# Reshaping a nanobody's interface with barstar

The target was a barstar (barnase inhibitor) domain-containing protein from Pseudomonadota.

Target sequence: MNRFSVDGKALGDWAKFHDYFAGEFGFPGYYGRNMDAWNDCMSDYCYEHGIVSLRIDDAGALKERNPEIFAALVECSAFINWRATKEGGDPLIVLSYWA

Starting nanobody, numbered sequentially rather than by an antibody scheme: EVQLLESGGGEVQPGGSLRLSCAASGFTVSERVMSWYRQAPGKQREWVSTILTFGGTFYAESVKGRFTISRDNAKNTLYLQMSSLRAEDTAVYYCATIEVSGTVTPGLDPDYWGQGTLVTVKP

This is the structural model for those sequences.
């Protein structure tokens, strides 16, 4: 299991959000900086490296600052797992937060 | 009191287009994950498309590039614009949604279904 943690305040705008994930997970230089691209890149990372455990510290601050980013992170992570499991695989992303 | 009512199905020639509508009541379409599913005769129901609350959209590979999911919040209605239709798109199409209740990442399998609308693409 590959464990990561990030301060929710560091994800509080879209530019920082995409910079963090592209940097931390090594997304390719052609990364489109949208959630469709995020979904593809995160799924590829998990299939190559194994299950990702991501803890979001101070998730309440993120939710207050930018509820759209919070919803996108939660829902796209859930969508990745849903797609993997409906085809008989295992969940790929464990998202942890207290909000 | 969640209700989903699909409409807009019918017969169409290959290569044609249809727009399906799903009128929702008992909740606001922008506040829930909404999906389209379809079921061909003798087959299992299959996922077609999903629109997430923040507006992100996802499609099954078999329909990507040909189908577009959207919503109109003022009319509380979900849409599926279908184009370049093929015989294999013939199915009953269902609007579906999830009752989000989790404090954990919830599953995205729908809790509520409409009655469906039939799309027939002629051979």
């Amino acid at each position: 299991m590959n464990r990561f943690s990030v301060d929710g305040k560091a994800l509080g705008d879209w530019a920082k959000f995409h910079d963090y994930f592209a940097g931390e997970f090594g997304f390719p230089g052609y990364y489109g900086r949208n959630m469709d691209a995020w979904n593809d890149c995160m799924s590829d990372y998990c299939y190559e490296h194994g299950i990702v455990s991501l803890r979001i510290d101070d998730a309440g601050a993120l939710k207050e600052r930018n509820p759209e980013i919070f919803a996108a992170l939660v829902e796209c992570s859930a969508f990745i797992n849903w797609r993997a499991t409906k085809e008989g695989g295992d969940p790929l992303i464990v998202l942890s937060y207290w909000a | 009191e969640v209700q989903l009512l699909e409409s807009g199905g019918g017969e169409v020639q290959p290569g044609g287009s249809l727009r399906l509508s799903c009128a929702a009541s008992g909740f606001t379409v922008s506040e829930r994950v909404m999906s389209w599913y379809r079921q061909a005769p003798g087959k299992q129901r299959e996922w077609v498309s999903t629109i997430l609350t923040f507006g992100g959209t996802f499609y099954a590979e078999s329909v990507k590039g040909r189908f577009t999911i959207s919503r109109d919040n003022a009319k509380n209605t979900l849409y599926l614009q279908m184009s370049s239709l093929r015989a294999e798109d013939t199915a009953v199409y269902y609007c579906a949604t999830i009752e989000v209740s989790g404090t954990v990442t919830p599953g995205l399998d729908p809790d509520y279904w409409g009655q469906g609308t039939l799309v027939t693409v002629k051979p």

Every structure and effect on binding described here was computed with a structure prediction model, and none was measured.

## CDR2 and CDR3 along the target helix

The first variant combined Val33Ala in the nanobody's CDR1, Leu52Val in CDR2 and Leu108Asp in CDR3. It was predicted to bind far more weakly than the starting design, which remained the reference. Leu52 had rested against target Glu75 and Cys76, and Leu108 against target Ala78, Phe79 and Trp82. The variant could not be placed reliably, but burying a charge on that hydrophobic patch would plausibly be costly, as might shrinking the other two side chains.

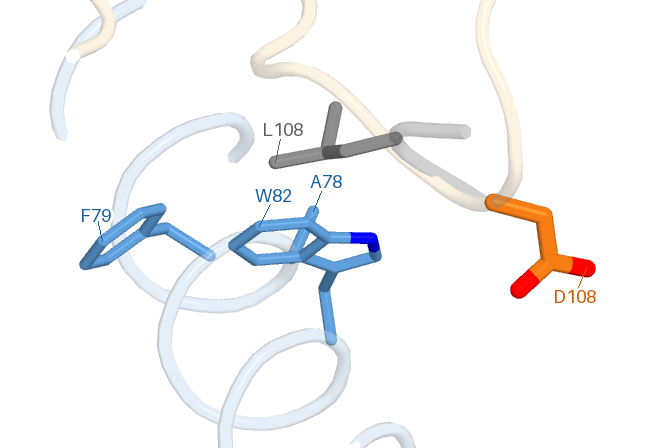
Leu108Asp laid onto the earlier pose, with the old side chain gray, the new one orange, and target Ala78, Phe79 and Trp82 blue. Throughout, dashed lines are the polar contacts of just the one model drawn; the text counts only contacts that most of the models share.

Leu52Phe with Thr57Asn improved predicted binding and became the reference. The larger ring at 52 kept target Glu75 and traded Cys76 for Phe79, a natural aromatic partner. Nearby, binder Phe54 gained packing and a backbone hydrogen bond with Glu75. Position 57 only grazed target Asp36 before and after, making position 52 the likelier contributor, though neither was tested alone.

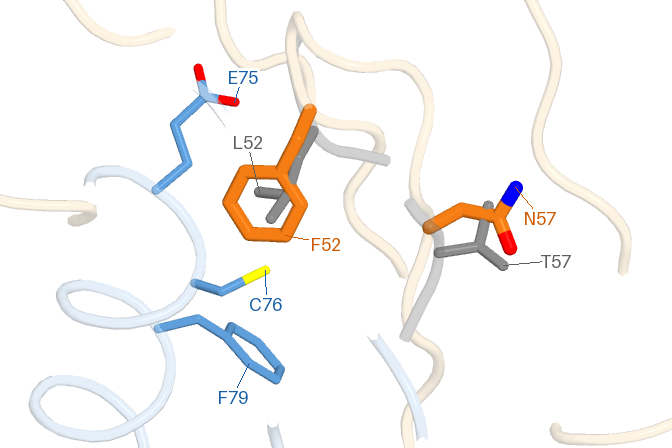
Leu52Phe and Thr57Asn, with target Glu75, Cys76 and Phe79.

Next came Val33Ile, Val100Ile, Pro106Ile and the reversion Asn57Thr. Together they gave a predicted gain, and all four were carried forward. The contacts did not explain it: Ile33 leaned on target Glu75 just as valine had, the other three new residues found no lasting partner, and the proline's contact with target Val74 disappeared.

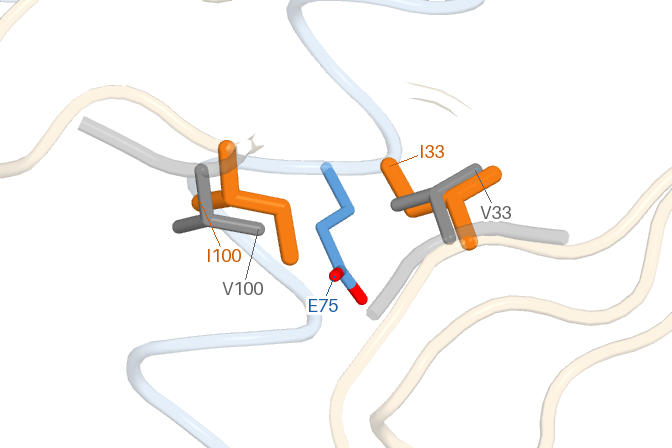
Val33Ile and Val100Ile, with target Glu75.

Phe52Met, Thr105Val and Pro110Val left predicted binding essentially unchanged and were not kept. Flexible, hydrophobic methionine covered target Glu75 and Phe79 as the ring had. Val105 reached target Pro91, and binder Ile106 engaged target Val74, Ala78 and Asn81. Two lost hydrogen bonds may have offset this, one from binder Phe54 to target Glu75 and one from binder Asp109 to target Trp82.

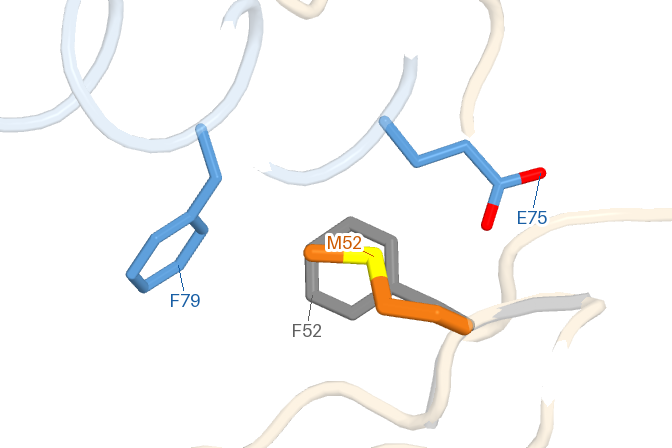
Phe52Met beside target Glu75 and Phe79.

## Around target Phe79 and Trp82

Pairing Phe58His with Leu108Tyr was predicted to diminish binding sharply. Phe58 had lain across target Asp36, Asn39, Cys76 and Phe79. Histidine gave up Cys76 while forming hydrogen bonds to target Asp36, Asp40 and Arg83. Tyr108 kept the leucine's partners, but binder Phe54 lost target Ala71 and Glu75. Polar groups must shed water to pair up, so the new bonds may not have repaid the lost packing.

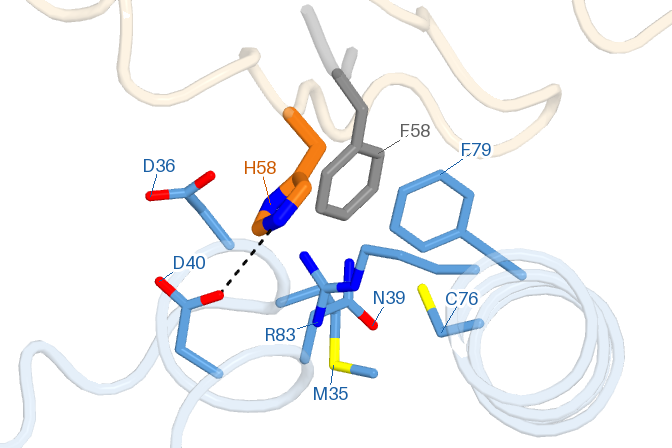
Phe58His among target Asp36, Asn39, Asp40, Cys76, Phe79 and Arg83.

A variant carrying Phe52Tyr, Ile106Met and Leu108His showed a large predicted loss and had no dependable bound structure. Binder Phe52 and Leu108 had both touched target Phe79, so the added hydroxyl and the polar imidazole may each have been a poor match for that nonpolar surface.

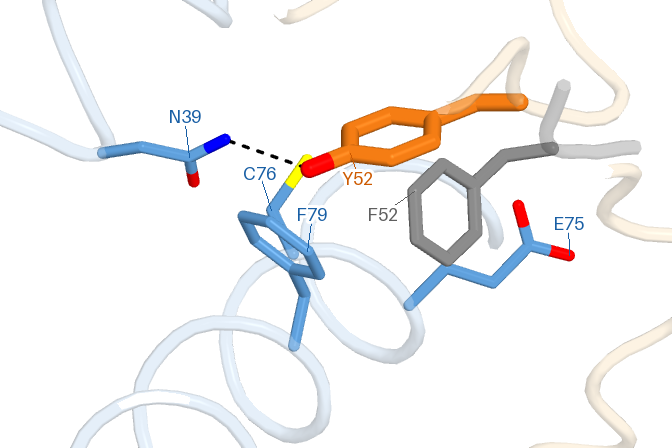
Phe52Tyr, with target Asn39, Glu75, Cys76 and Phe79.

With Gly102Ser and Asp109Gly, predicted binding was greatly reduced. Position 102 had made little contact, whereas Asp109 had hydrogen-bonded to target Trp82. That bond vanished, and the neighboring binder Leu108 came away from target Ala78 and Phe79. Glycine may have loosened the loop that presented the leucine, since an earlier variant had lost the same bond without a net penalty.

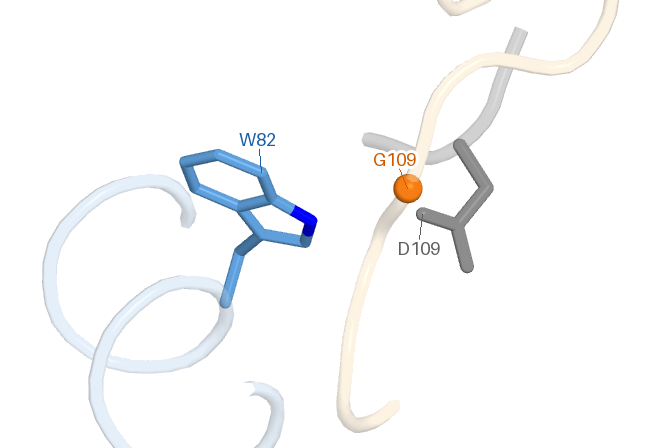
Asp109Gly next to target Trp82.

## Around target Glu75

Ile33Gly, Phe52Leu, Phe54Tyr and Ile106Val together were predicted to bind much more weakly. Glycine removed position 33's contact with target Glu75, and Leu52 no longer reached target Phe79. Tyr54 retained most of its predecessor's contacts but stopped packing against Glu75. Thinner coverage of this helix was a plausible cause.

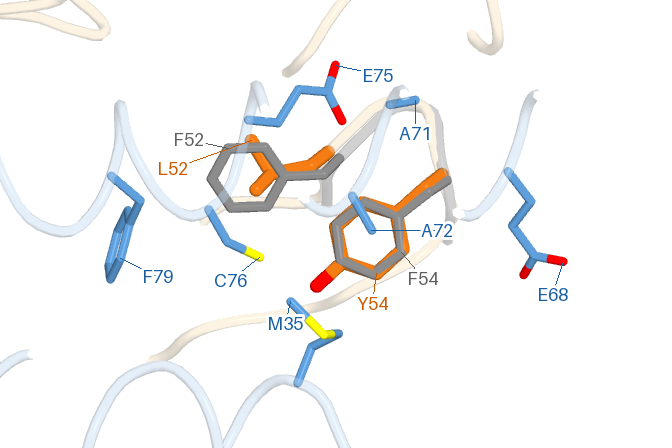
Phe54Tyr and Phe52Leu, with target Met35, Ala71, Ala72, Glu75, Cys76 and Phe79.

Phe52Met, Glu99Arg and Pro110Val together were predicted to boost binding, and this variant became the reference. Met52 preserved the contacts with target Glu75 and Phe79. In CDR3, Ile100, Thr105 and Ile106 gained packing against target Ala78, Pro91 and Val74, respectively, although the hydrogen bonds from binder Phe54 and Asp109 were lost.

Neither Arg99 nor Val110 touched the target consistently. The earlier variant with Met52 and Val110 had been neutral, which hints that reversing the charge at 99 suited a site bearing several acidic residues. That variant also carried Thr105Val, however, so the arginine's effect was not isolated.

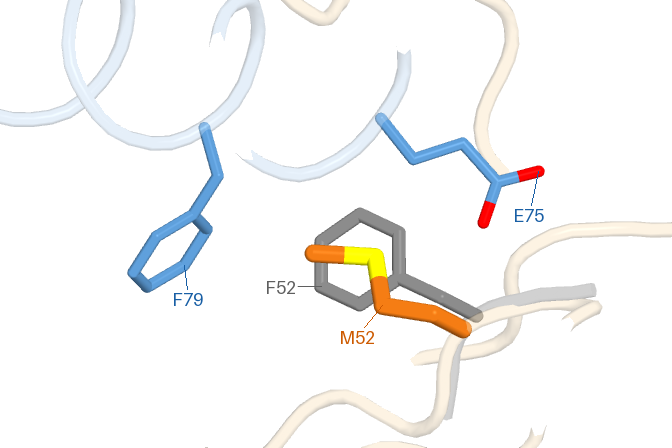
Phe52Met, with target Glu75 and Phe79.

## The CDR2 face, from Thr53 to Tyr59

Thr53Lys, Phe54Asn and Phe58Tyr produced a steep predicted loss. Thr53 had held target Glu75 through both backbone and side-chain hydrogen bonds, which lysine replaced with a salt bridge. Phe54 had spanned target Met35, Ala71, Ala72, Glu75 and Cys76, while asparagine merely brushed Met35. Tyr58 hydrogen-bonded to target Asp36 and Asn39 but left Met35 and Cys76. Again, polar contacts seemed a poor exchange for aromatic packing.

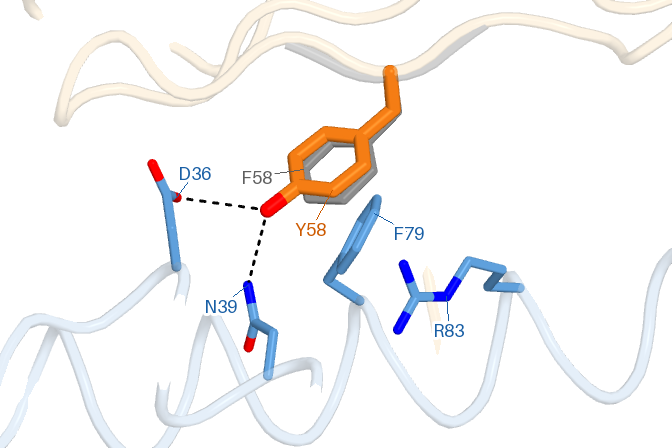
Phe58Tyr, with the old binder laid onto the new pose near target Asp36, Asn39, Phe79 and Arg83.

The set Thr57Lys, Phe58Thr, Tyr59Gln and Ile100Lys was predicted to weaken binding severely. Positions 57 and 59 had been marginal contacts, so the other two seemed more telling. Of the ring's four target partners, small Thr58 kept only Phe79. Lys100 abandoned target Glu75 and Ala78, and binder Ile106 lost its contacts as well.

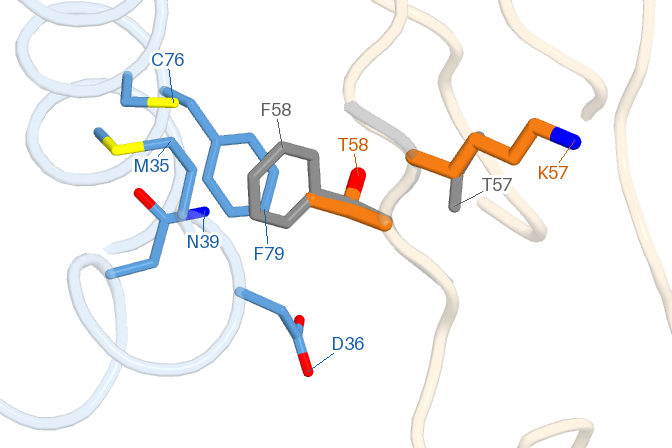
Phe58Thr and Thr57Lys, with target Met35, Asp36, Asn39, Cys76 and Phe79.

Combining Ile33Lys, Thr53Ser, Phe58Leu and Thr105Asp reduced predicted binding drastically, and no credible complex emerged. All four original residues had packed against the target: Ile33 and Thr53 at Glu75, Phe58 around Cys76, and Thr105 at Pro91. Adding two charges while trimming two side chains may have disturbed too much of that fit.

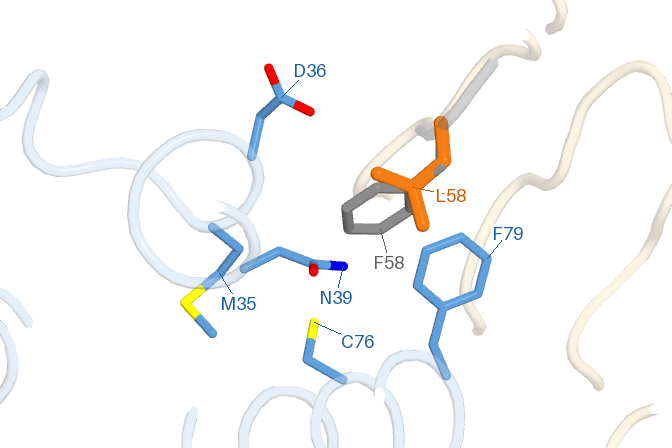
Phe58Leu laid onto the earlier pose, with target Met35, Asp36, Asn39, Cys76 and Phe79.

Thr53Ala, Phe54Ser, Phe58Ile and Gly107Ile gave a large predicted loss. Ala53 retained only the backbone bond to target Glu75. Ser54 hydrogen-bonded to that glutamate but packed against only target Ala72, and Ile58 lost target Met35 and Cys76. New contacts from Ile107 to target Asn81, Trp82 and Thr85 apparently could not make up for the stripped-down CDR2.

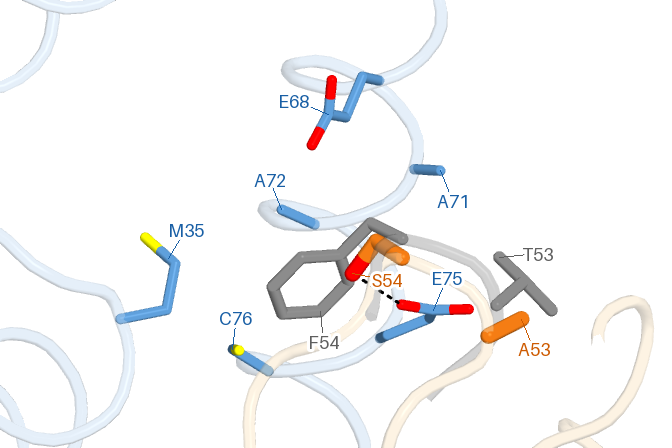
Phe54Ser and Thr53Ala, with target Met35, Ala71, Ala72, Glu75 and Cys76.

## The two flanks, near target Leu95 and Met35

The variant with Ile33Val, Thr53Val, Thr105Val and Ile106Arg was predicted to bind far more weakly. Val53 resembled threonine in shape but lacked the hydroxyl for bonding to target Glu75. Arg106 gave up the isoleucine's packing on target Val74 and Ala78 and its backbone bond to Asn81. Either loss might have outweighed Val105's new contacts, which included a backbone pairing with target strand residue Leu95.

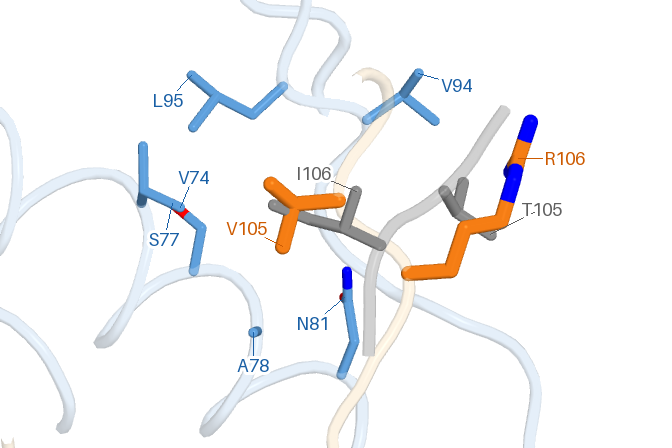
Thr105Val and Ile106Arg, with the old binder laid onto the new pose near target Val74, Ser77, Ala78, Asn81 and Leu95.

Ile33Arg, Thr53Tyr, Phe54Trp and Gly107Leu were predicted to diminish binding greatly. Every substitution added bulk, three of them at positions that had touched target Glu75. Crowding was a reasonable suspect, but there was no reliable pose to confirm it.

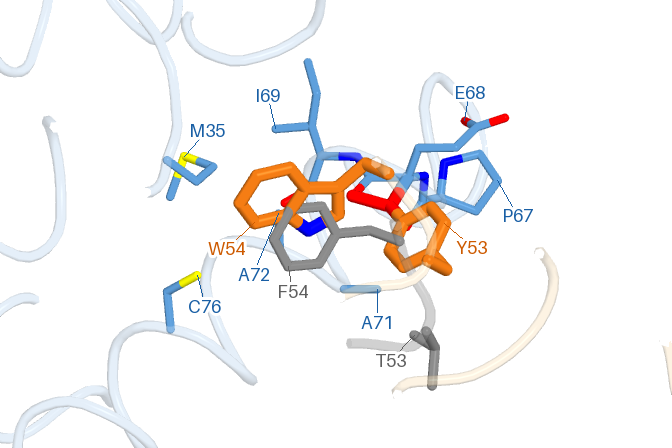
Phe54Trp and Thr53Tyr, with target Met35, Glu68, Ala71, Ala72 and Cys76.

After Ile100Val and Ile106Leu, predicted binding was about the same, and the reference stood. Val100 lost target Glu75 and Leu106 lost target Val74, but both still met Ala78, and the backbone bond to target Asn81 survived. These positions appeared to tolerate modest changes in aliphatic shape.

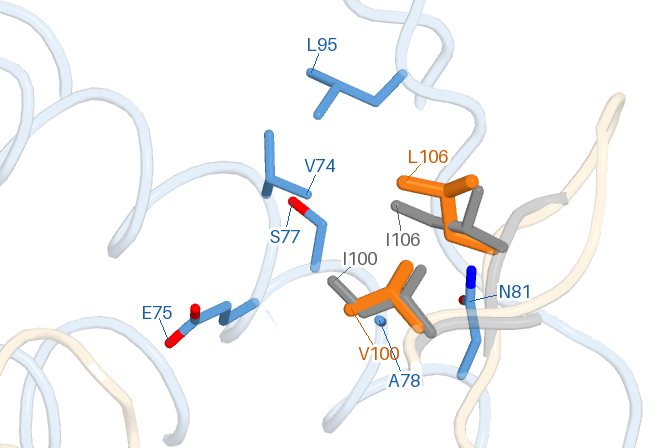
Ile106Leu and Ile100Val, with target Val74, Glu75, Ala78 and Asn81.

Ile33Val, Phe58Arg, Tyr59Arg and Thr105Val reduced predicted binding. Arg58 formed a salt bridge with target Asp36 and hydrogen bonds to Asn39 and the Met35 backbone, yet of the ring's packing only target Phe79 remained. Val105 again paired with target Leu95, while binder Ile106 lost target Val74 and Ala78. Even well-matched charge seemed unable to replace the phenyl ring, though the other substitutions clouded the comparison.

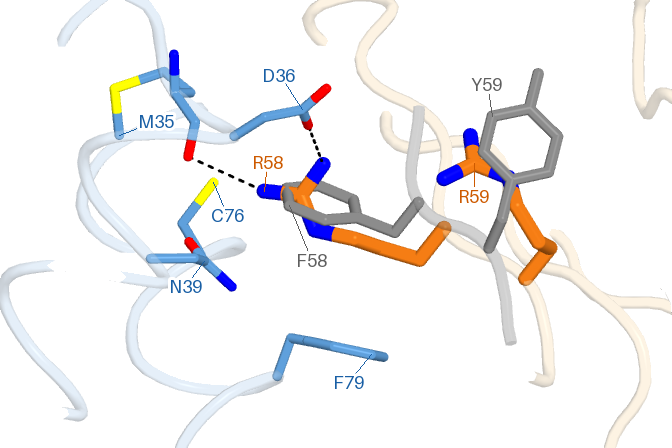
Phe58Arg and Tyr59Arg, with target Met35, Asp36, Asn39, Cys76 and Phe79.

Phe54Tyr, Ile106Ala, Gly107Ala and Leu108Ile led to a predicted loss. Tyr54 reached target Glu68 but, as before, stopped packing against Glu75. Ala106 kept the backbone bond to target Asn81 while losing Val74 and Ala78. Ala107 gained target Trp82 and Ile108 kept the leucine's partners, so the contacts pointed tentatively to positions 54 and 106.

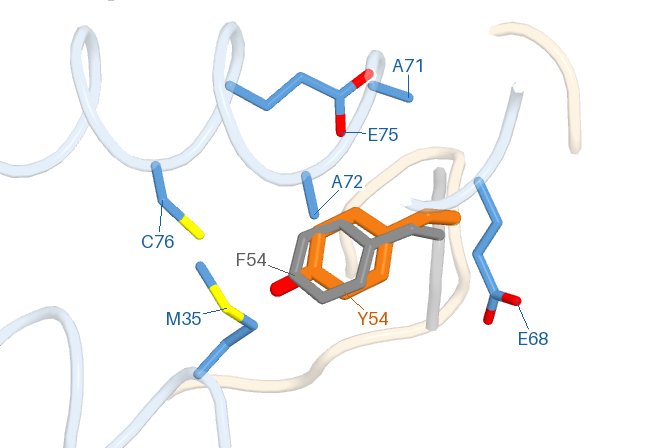
Phe54Tyr among target Met35, Glu68, Ala71, Ala72, Glu75 and Cys76.

## The whole interface

The best design carried Val33Ile, Leu52Met, Glu99Arg, Val100Ile, Pro106Ile and Pro110Val. It was predicted to bind far more tightly than the starting nanobody, with a confidently modelled interface.

Final sequence: EVQLLESGGGEVQPGGSLRLSCAASGFTVSERIMSWYRQAPGKQREWVSTIMTFGGTFYAESVKGRFTISRDNAKNTLYLQMSSLRAEDTAVYYCATIRISGTVTIGLDVDYWGQGTLVTVKP

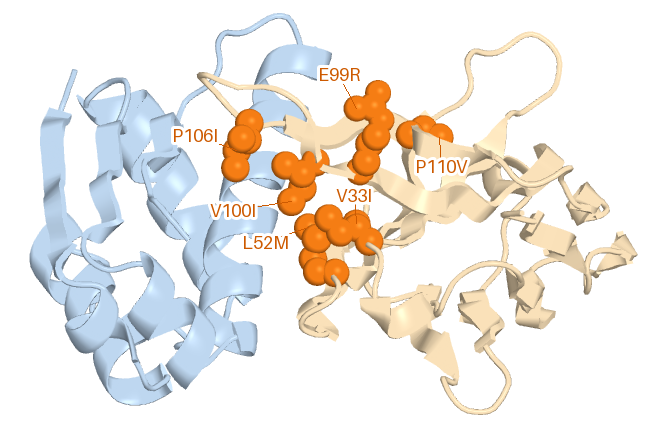
The final complex, with the target pale blue, the binder pale orange and the side chains that differ from the start as orange spheres.

The predictions favored a largely hydrophobic grip on the target helix from Ala71 to Arg83. In the binder's CDR2, that meant phenylalanines at 54 and 58 covering target Met35 and Cys76, and methionine or phenylalanine at 52 reaching target Phe79. Binder Thr53 supplied the polar anchor to target Glu75, with binder Ile33 packed alongside.

In CDR3, they favored aliphatic residues at 100 and 106 around target Ala78, and leucine at 108 against target Phe79 and Trp82, a patch shared with the never-varied framework Trp47. Arginine at 99 may have helped without direct contact.

They disfavored variants that put charged or more polar groups at the hydrophobic positions, replaced Thr53, cut back the CDR2 rings or placed glycine at 109. Because substitutions came in groups, these preferences remained inferences, but new hydrogen bonds and salt bridges repeatedly failed to rescue predicted binding when nonpolar packing was lost.